Student: The target is a DUF1652 domain-containing protein from Pseudomonadaceae, and the binder is a nanobody; residues are numbered sequentially along each chain.
Target sequence: MKSLRLPEAFNAIRAYFSPLHFYAAMDSPSTITVTIRDEAGVSCTLDGIPCATSLSHAELFQLIRTVEVHLEAANPGLMDQLARPRMQFDGKKLS
Starting nanobody, the first parent sequence: EVQLVESGGGLVQAGGSLRLSCVASGIDFSEGLMAWYRQPPGNERDWVATIVGGLILYADSVKGRFTVSRDNAKNTLYLQMNSLEPEDTATYYCWDFLFDIWGQGTLVTVSS

Predicted structure:
């Protein structure tokens, strides 16, 4: 069931990637271009990310994981700046 | 290990209120993405609400009646349920996005 429109979904994703800046726009009827930027101006842009104009909660969570995977591959230094612990850290932040 | 334990379920009359708790152990849940789901008898799990940072999203069916909050000092996620209806009868689960883990669930039964 689709329960989220894109602006609402993007707000959740923006909150998830804080303190990084998240920007997104449709680049086709079924894909978005995403930019993640830190306060120093270092940025990473990912295009062609699958995304419908409305999302279920499951699709939102999958979209977040997709952005993470692509960002980690393209610029792991930006991912290291997230405010919350990541899976498979050495345990110092997860305990 | 990381564990989630829900509590606070029970039998309540329609129009009543309950507060559910989800206590996390083995991880600091501050600012993480967590969610409440519910599974009505004989049905699939339905999304109820998500908290991520300071943002809270609700399913349309619970907006205005349910409130999510988080107490970071106690590593506890809450679901305040007001104006309960028989259709809210379900086993309620909390879920953590980072570890993709579920609690055991707590049963809420709303009688008419």
């Amino acid at each position: 069931m689709k329960s989220l429109r894109l602006p609402e979904a993007f707000n959740a994703i923006r909150a998830y990637f804080s303190p990084l800046h998240f920007y997104a726009a449709m680049d086709s009827p079924s894909t978005i271009t995403v930019t993640i930027r830190d306060e120093a101006g270092v940025s990473c842009t990912l295009d062609g990310i699958p995304c419908a104009t409305s999302l279920s909660h499951a699709e939102l969570f999958q979209l977040i994981r997709t952005v993470e995977v692509h960002l980690e591959a393209a610029n792991p230094g930006l991912m290291d700046q997230l405010a919350r612990p990541r899976m498979q850290f050495d345990g110092k932040k997860l305990s | 290990e990381v564990q989630l334990v829900e509590s606070g379920g029970g039998l309540v009359q329609a129009g009543g209120s309950l507060r559910l708790s989800c206590v996390a152990s083995g991880i600091d849940f501050s600012e993480g993405l967590m969610a409440w789901y519910r599974q009505p008898p004989g049905n699939e799990r339905d999304w109820v609400a998500t908290i991520v940072g300071g943002l809270i999203l609700y399913a349309d069916s619970v907006k205005g009646r349910f409130t999510v909050s988080r107490d970071n000092a106690k590593n506890t996620l809450y679901l305040q349920m007001n104006s309960l209806e028989p259709e809210d009868t379900a086993t309620y689960y909390c879920w953590d996005f980072l570890f993709d883990i579920w609690g055991q669930g707590t049963l809420v039964t709303v009688s008419s």
Structures and outcomes here are all computed: each verdict is a predicted change in binding, and nothing was measured.
Hypothetically, would F97W/L98F/F99M, all in CDR3, make this binder worse at binding the target or better?

Tutor: Far worse, by prediction. In the parent sequence, F97 packs against target residues Y16, F61, I64 and R65, and its backbone hydrogen-bonds to R65. L98 packs on R86 and M87, while F99 has no steady contact. With all three changed, the model can't place the loop reliably. Tryptophan may be too bulky for the space F97 fills, but the three mutations can't be separated.

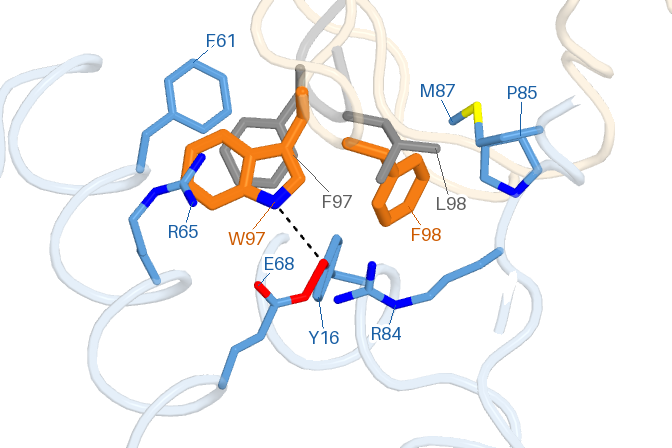
F97W and L98F, with the old side chains in gray, the new ones in orange and target residues Y16, F61, R65, E68, R84, P85 and M87 in blue. These views use one predicted model apiece and draw its polar contacts as dashes; some don't hold up in repeat predictions, and the text doesn't count them.

Student: From that same parent, would the binder bind better or worse after D28T/F97H/L98N? That is one mutation in CDR1 and two in CDR3.

Tutor: Much worse, the prediction says. D28 touches nothing steadily on the target, whereas F97 and L98 make the contacts I just described. None of the three new residues gets a dependable placement. Histidine is smaller and more polar than phenylalanine, which may suit the greasy surface of Y16, F61 and I64 poorly. Still, this step alone can't assign the blame.

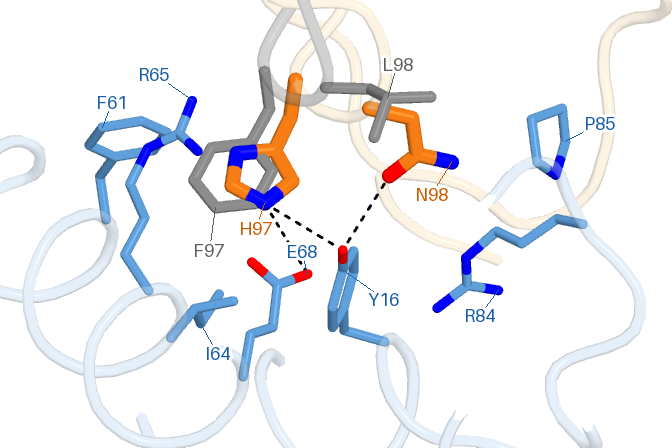
F97H and L98N near target residues Y16, F61, I64, R65, E68, R84 and P85.

Student: Is L98N on its own an upgrade?

Tutor: Yes, a predicted upgrade. L98 packs on the target's R86 and M87; N98 gives that up and forms a hydrogen bond to Y16 instead. A polar side chain probably fits here because it can pair with the tyrosine's hydroxyl group. It also means L98N alone doesn't account for the previous result. N98 joins the parent sequence.

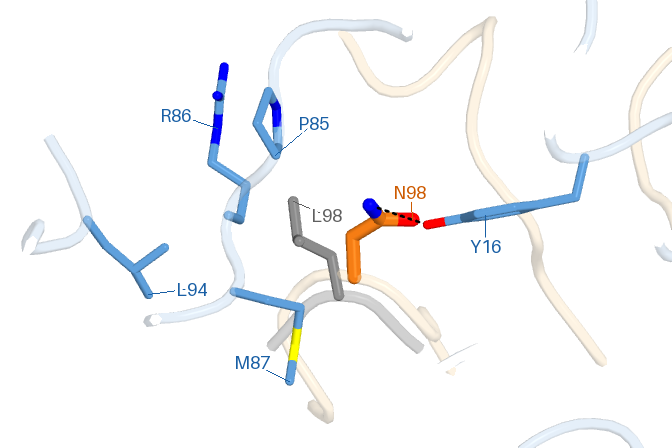
L98N near target residues Y16, P85, R86, M87 and L94.

Student: Now CDR1. Hypothetically, would L33Y make this binder worse at binding the target or better?

Tutor: Far worse, as predicted. L33 packs on Y16 and F61 of the target. Y33 keeps both and adds I64, so its own contacts look richer, yet the binder's T50 loses its packing on F61. The larger ring may be crowding its neighbors, though the contacts only hint at why the drop is so large.

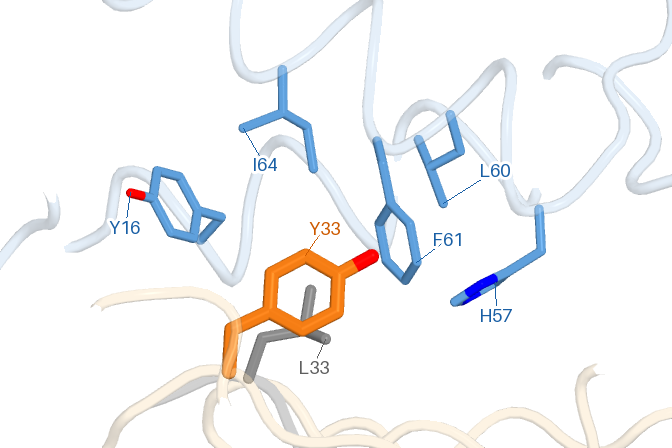
L33Y near target residues Y16, H57, L60, F61 and I64.

Student: And would the binder bind better or worse after W95A, in CDR3?

Tutor: Far worse, apparently, in the model's estimate. W95 lays a broad aromatic side chain against F61 on the target. Alanine is too small to replace that surface, which is the likely reason the predicted complex loses its definition.

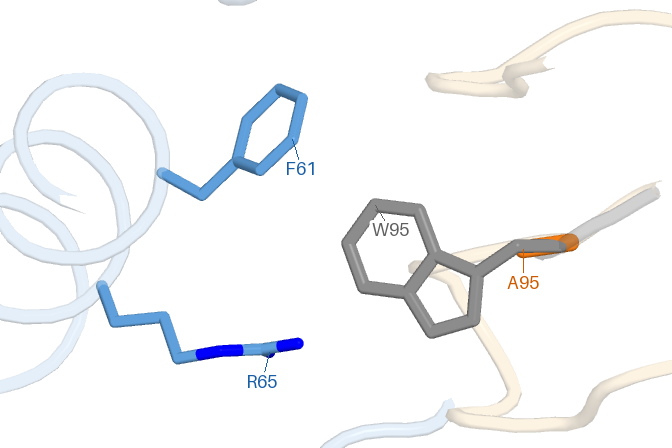
W95A, laid onto the earlier design's pose, near target residues F61 and R65.

Student: Is E31R, back in CDR1, an upgrade?

Tutor: Yes, the prediction calls it an upgrade. In the current parent, E31 only grazes the target's A83. With R31, the backbone at this position hydrogen-bonds to R84. Because the backbone makes that bond, the arginine side chain's own part in the gain isn't clear from the contacts. R31 is carried forward alongside N98.

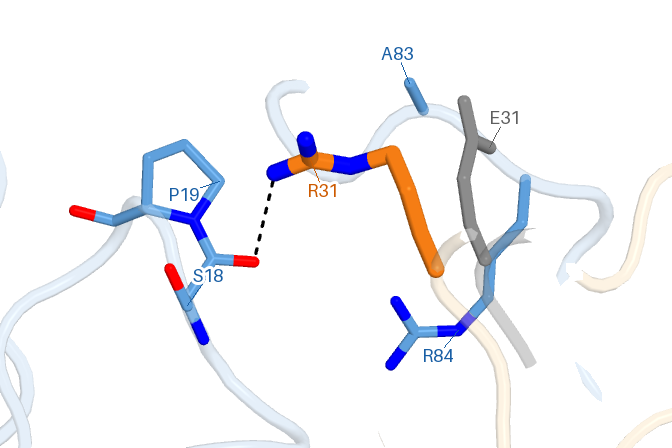
E31R near target residues S18, P19, A83 and R84.

Student: Position 97 again, alone this time. Hypothetically, would F97D make this binder worse at binding the target or better?

Tutor: Far worse, according to the prediction. F97 still packs on Y16, F61, I64 and R65, with its backbone bonded to R65. Aspartate is small and charged, so it probably can't fill a largely hydrophobic site, even with a positively charged arginine nearby. No trustworthy placement remains.

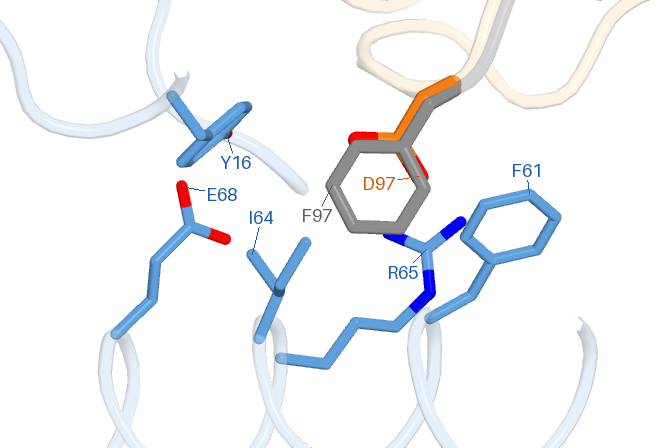
F97D, laid onto the earlier design's pose, near target residues Y16, F61, I64, R65 and E68.

Student: Would the binder bind better or worse after F29I, in CDR1?

Tutor: Neither; it should be similar, going by the prediction. Neither F29 nor I29 makes steady contact with the target, so swapping one hydrophobic side chain for another has little to disturb at the interface. The parent sequence keeps F29.

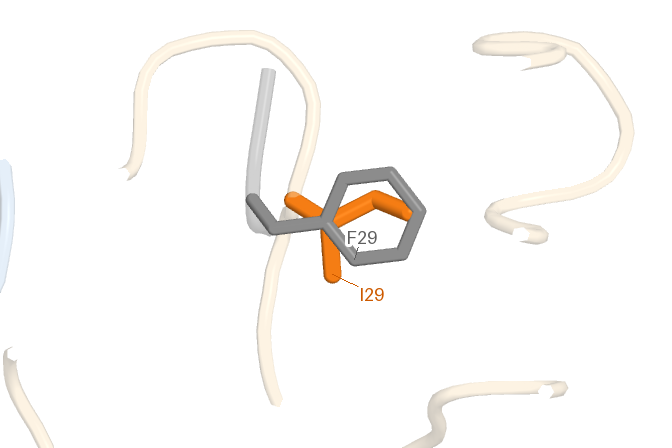
F29I, with no target residue close enough to be drawn.

Student: Is F97R an upgrade? It reverses the charge tried in F97D.

Tutor: No, a steep downgrade in the predictions. The same packing on Y16, F61, I64 and R65 is at stake, and again the model finds no reliable arrangement. Since both a negative and a positive charge fail here, the likelier problem is losing the uncharged aromatic ring.

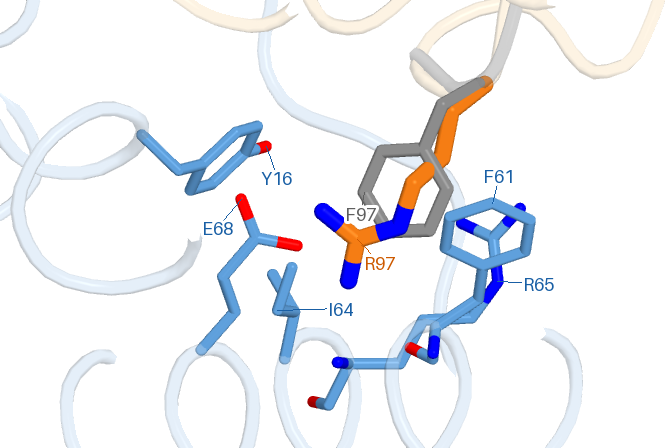
F97R, laid onto the earlier design's pose, near target residues Y16, F61, I64, R65 and E68.

Student: On to CDR2. Hypothetically, would V52Y make this binder worse at binding the target or better?

Tutor: Far worse, it is predicted. V52 is a compact side chain packed on the target's A12, A15 and Y16. Tyrosine is much larger, and probably too big for the room beside those residues. The predicted binding arrangement is no longer dependable.

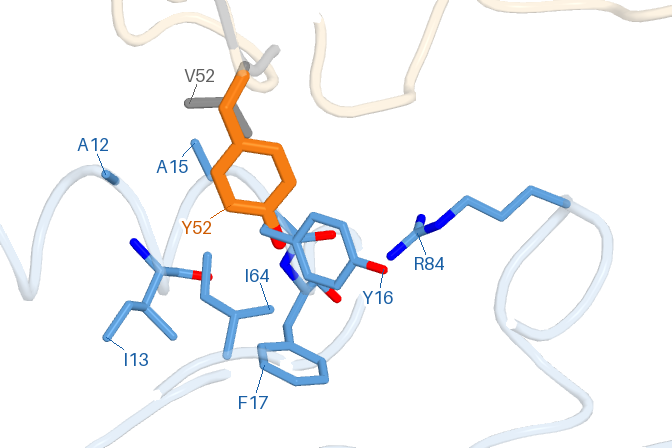
V52Y, laid onto the earlier design's pose, near target residues A12, I13, A15, Y16, F17, I64 and R84.

Student: Would the binder bind better or worse after R31Q/V52W/N98Y, which touches all three CDRs?

Tutor: Far worse, the model predicts. At stake are the backbone bond from R31 to R84, V52's packing on A12, A15 and Y16, and N98's hydrogen bond to Y16. None survives in a placement worth trusting. Tryptophan's bulk at 52 is a plausible culprit, given V52Y, but the trio doesn't isolate it.

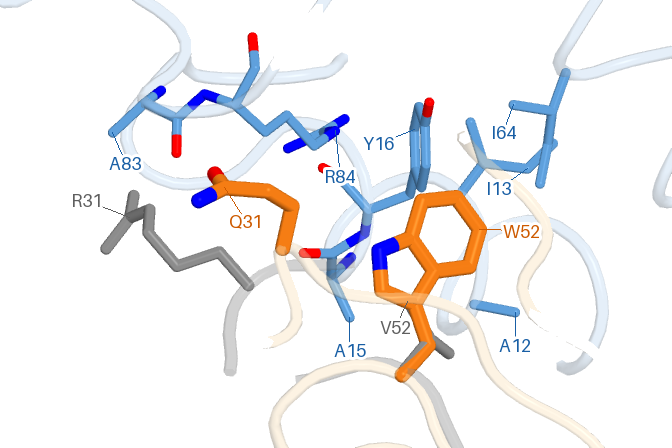
V52W and R31Q, laid onto the earlier design's pose, near target residues A12, I13, A15, Y16, I64, A83 and R84.

Student: Is L55F, also in CDR2, an upgrade?

Tutor: No, more of a sidegrade, by prediction. L55 packs on the target's N11 and A12, and F55 packs on the same two. Both side chains are hydrophobic, and the extra size seems to gain no new partner. L55 stays.

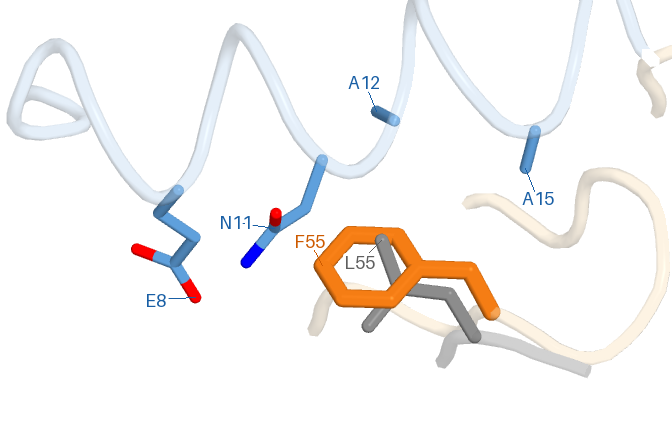
L55F near target residues E8, N11, A12 and A15.

Student: Hypothetically, would F97I make this binder worse at binding the target or better? Isoleucine is at least hydrophobic.

Tutor: Far worse, in the prediction. Isoleucine keeps the greasy character but not the flat ring that F97 sets against Y16, F61, I64 and R65. Hydrophobicity alone therefore seems insufficient, and the pose is again left uncertain.

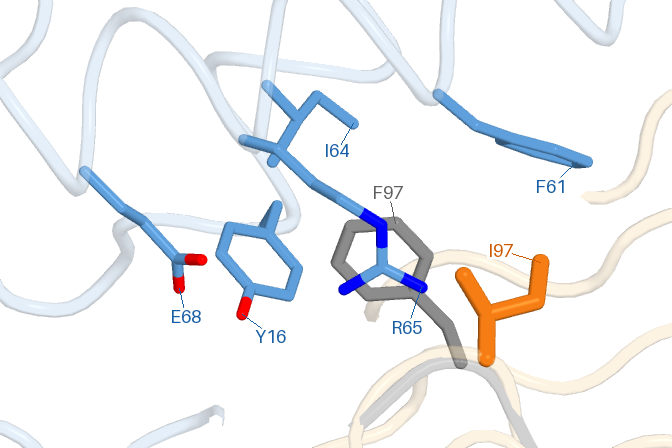
F97I, laid onto the earlier design's pose, near target residues Y16, F61, I64, R65 and E68.

Student: Would the binder bind better or worse after Y58W, at the end of CDR2?

Tutor: Neither; the prediction is about level. Y58 has no steady target contact and W58 finds none, so exchanging one aromatic for another probably matters little here. Y58 remains.

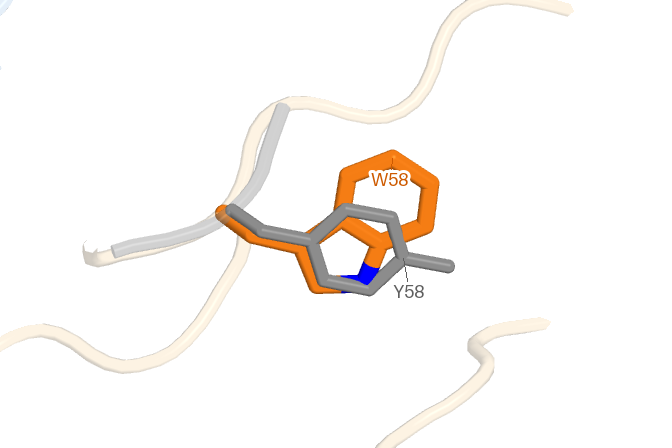
Y58W, with no target residue close enough to be drawn.

Student: Is T50V/F97Q/N98W an upgrade, with one mutation in CDR2 and two in CDR3?

Tutor: No, a severe downgrade, as predicted. T50 packs on F61, F97 holds its usual cluster, and N98 hydrogen-bonds to Y16. After the change, none of these positions is placed with confidence. Glutamine lacks the ring at 97, which fits the earlier failures there, but the shares of T50V and N98W stay unknown.

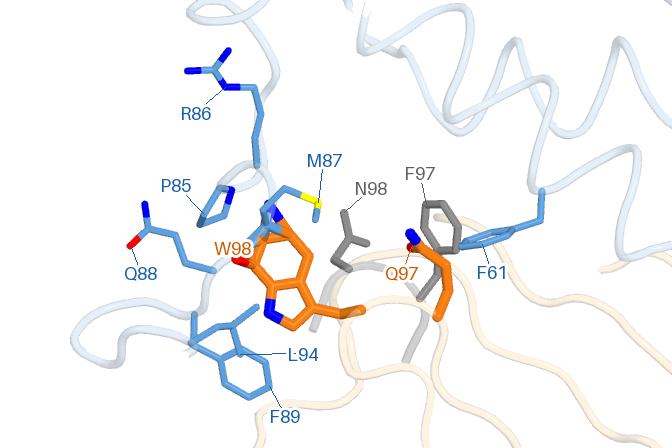
F97Q and N98W near target residues F61, P85, R86, M87, Q88, F89 and L94.

Student: Hypothetically, would D28S/L55V/F99Y, one mutation in each CDR, make this binder worse at binding the target or better?

Tutor: Better, the prediction says. Position 28 has no steady contact before or after. L55 packs on N11 and A12, while the smaller V55 packs on A12 and A15. F99 packs on P85, and Y99 does too, keeping its aromatic ring. The contacts don't show which mutation brings the gain, so the credit stays shared. All three enter the parent sequence.

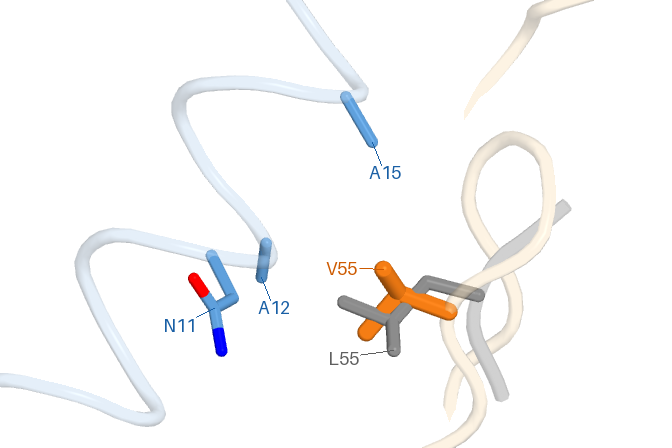
L55V near target residues N11, A12 and A15.

Student: With those in place, would the binder bind better or worse after G32R, in CDR1?

Tutor: Neither; it is predicted to be similar. G32 merely brushes the target's R84, and R32 makes no steady contact. V55 picks up N11, without a visible benefit. A second positive charge near R84 has little reason to help. G32 stays.

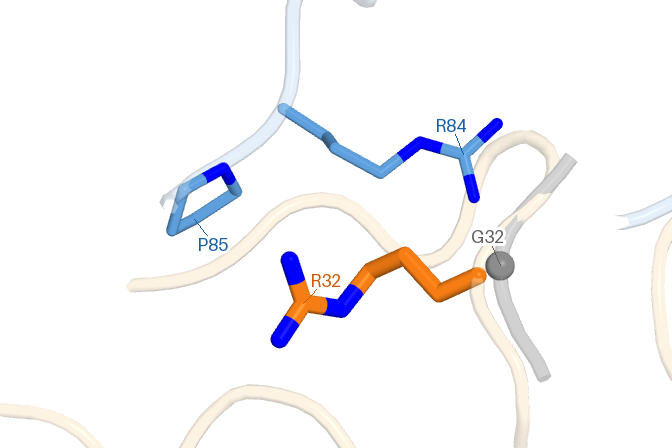
G32R near target residues R84 and P85.

Student: Is G32Q/M34L/G54D an upgrade? The first two are in CDR1, the third in CDR2.

Tutor: No, a sidegrade by prediction. Q32 lightly brushes R84 and P85, where G32 reached only R84. Positions 34 and 54 have no steady target contact before or after, and V55 again gains N11. With so little changed at the interface, a level result is unsurprising. The parent sequence is unchanged.

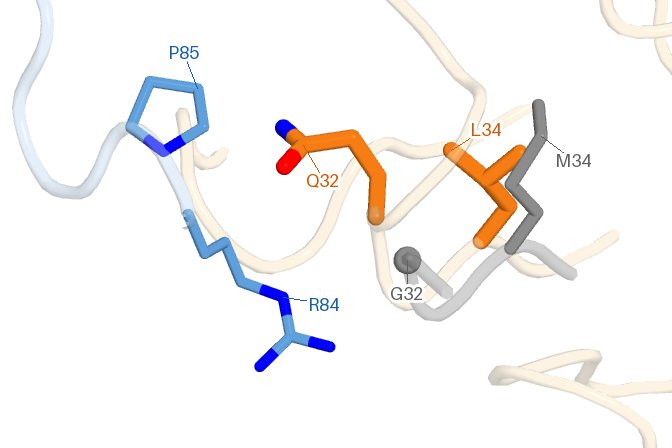
G32Q and M34L near target residues R84 and P85.

Student: Hypothetically, would T50Y, in CDR2, make this binder worse at binding the target or better?

Tutor: Far worse, in the prediction, despite new contacts. T50 packs on F61; Y50 packs on F61 and H57 and hydrogen-bonds to H57. But the whole pose shifts. R31 loses its backbone bond to R84 while gaining packing on L82, W47 comes off H57, and V55 trades A12 for N11. The bigger side chain probably forces that shift.

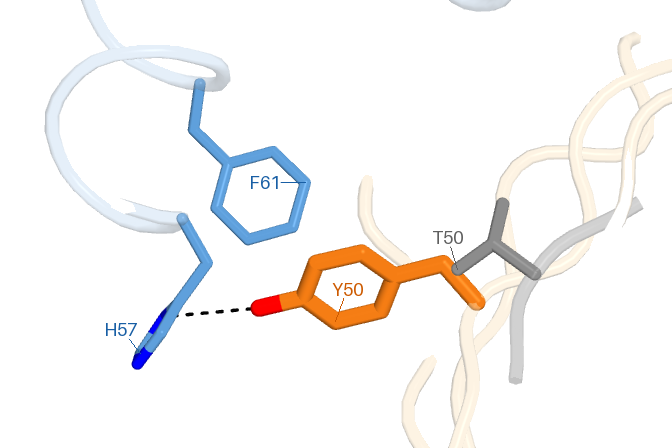
T50Y near target residues H57 and F61.

Student: Which sequence comes out best overall?

Tutor: The parent sequence that carries D28S, E31R, L55V, L98N and F99Y. It is predicted to be far better than the starting nanobody, with a confident interface. In it, the R31 side chain also hydrogen-bonds to the backbone of the target's S18.
Best predicted nanobody: EVQLVESGGGLVQAGGSLRLSCVASGISFSRGLMAWYRQPPGNERDWVATIVGGVILYADSVKGRFTVSRDNAKNTLYLQMNSLEPEDTATYYCWDFNYDIWGQGTLVTVSS

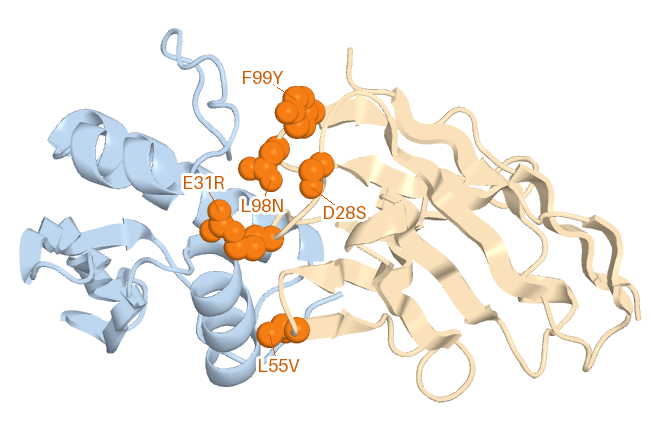
The whole final complex, with the target in pale blue, the binder in pale orange and the side chains that differ from the start as orange spheres.

Student: So what does this target want from a binder?

Tutor: The predictions favor an aromatic and hydrophobic core set against Y16, F61 and I64 of the target. Position 97 is the strictest: keep phenylalanine. Aspartate, arginine and isoleucine each fail alone, and tryptophan, histidine and glutamine fail in combinations. Keep W95 for F61 as well, since alanine is far too small.

Around that core, modest side chains are favored: leucine at 33, threonine at 50 and valine at 52. Tyrosine does badly at all three, even where it adds contacts. Valine at 50 and tryptophan at 52 were tried only in failing groups, so they are less certain.

At 98, asparagine is preferred to leucine, apparently for its hydrogen bond to Y16; larger aromatics there appear only in failing groups. At 31, arginine is preferred to glutamate. Position 55 accepts leucine or phenylalanine about equally, and valine there, like tyrosine at 99, belongs to a successful trio whose credit can't be divided.

Positions 29, 32 and 58 barely meet the target, and the mutations tried there change little. What the predictions advise against is putting charge or lost bulk at 97, trimming 95, or forcing large rings into 33, 50 and 52. A new contact is no gain if the rest of the interface has to move to make it.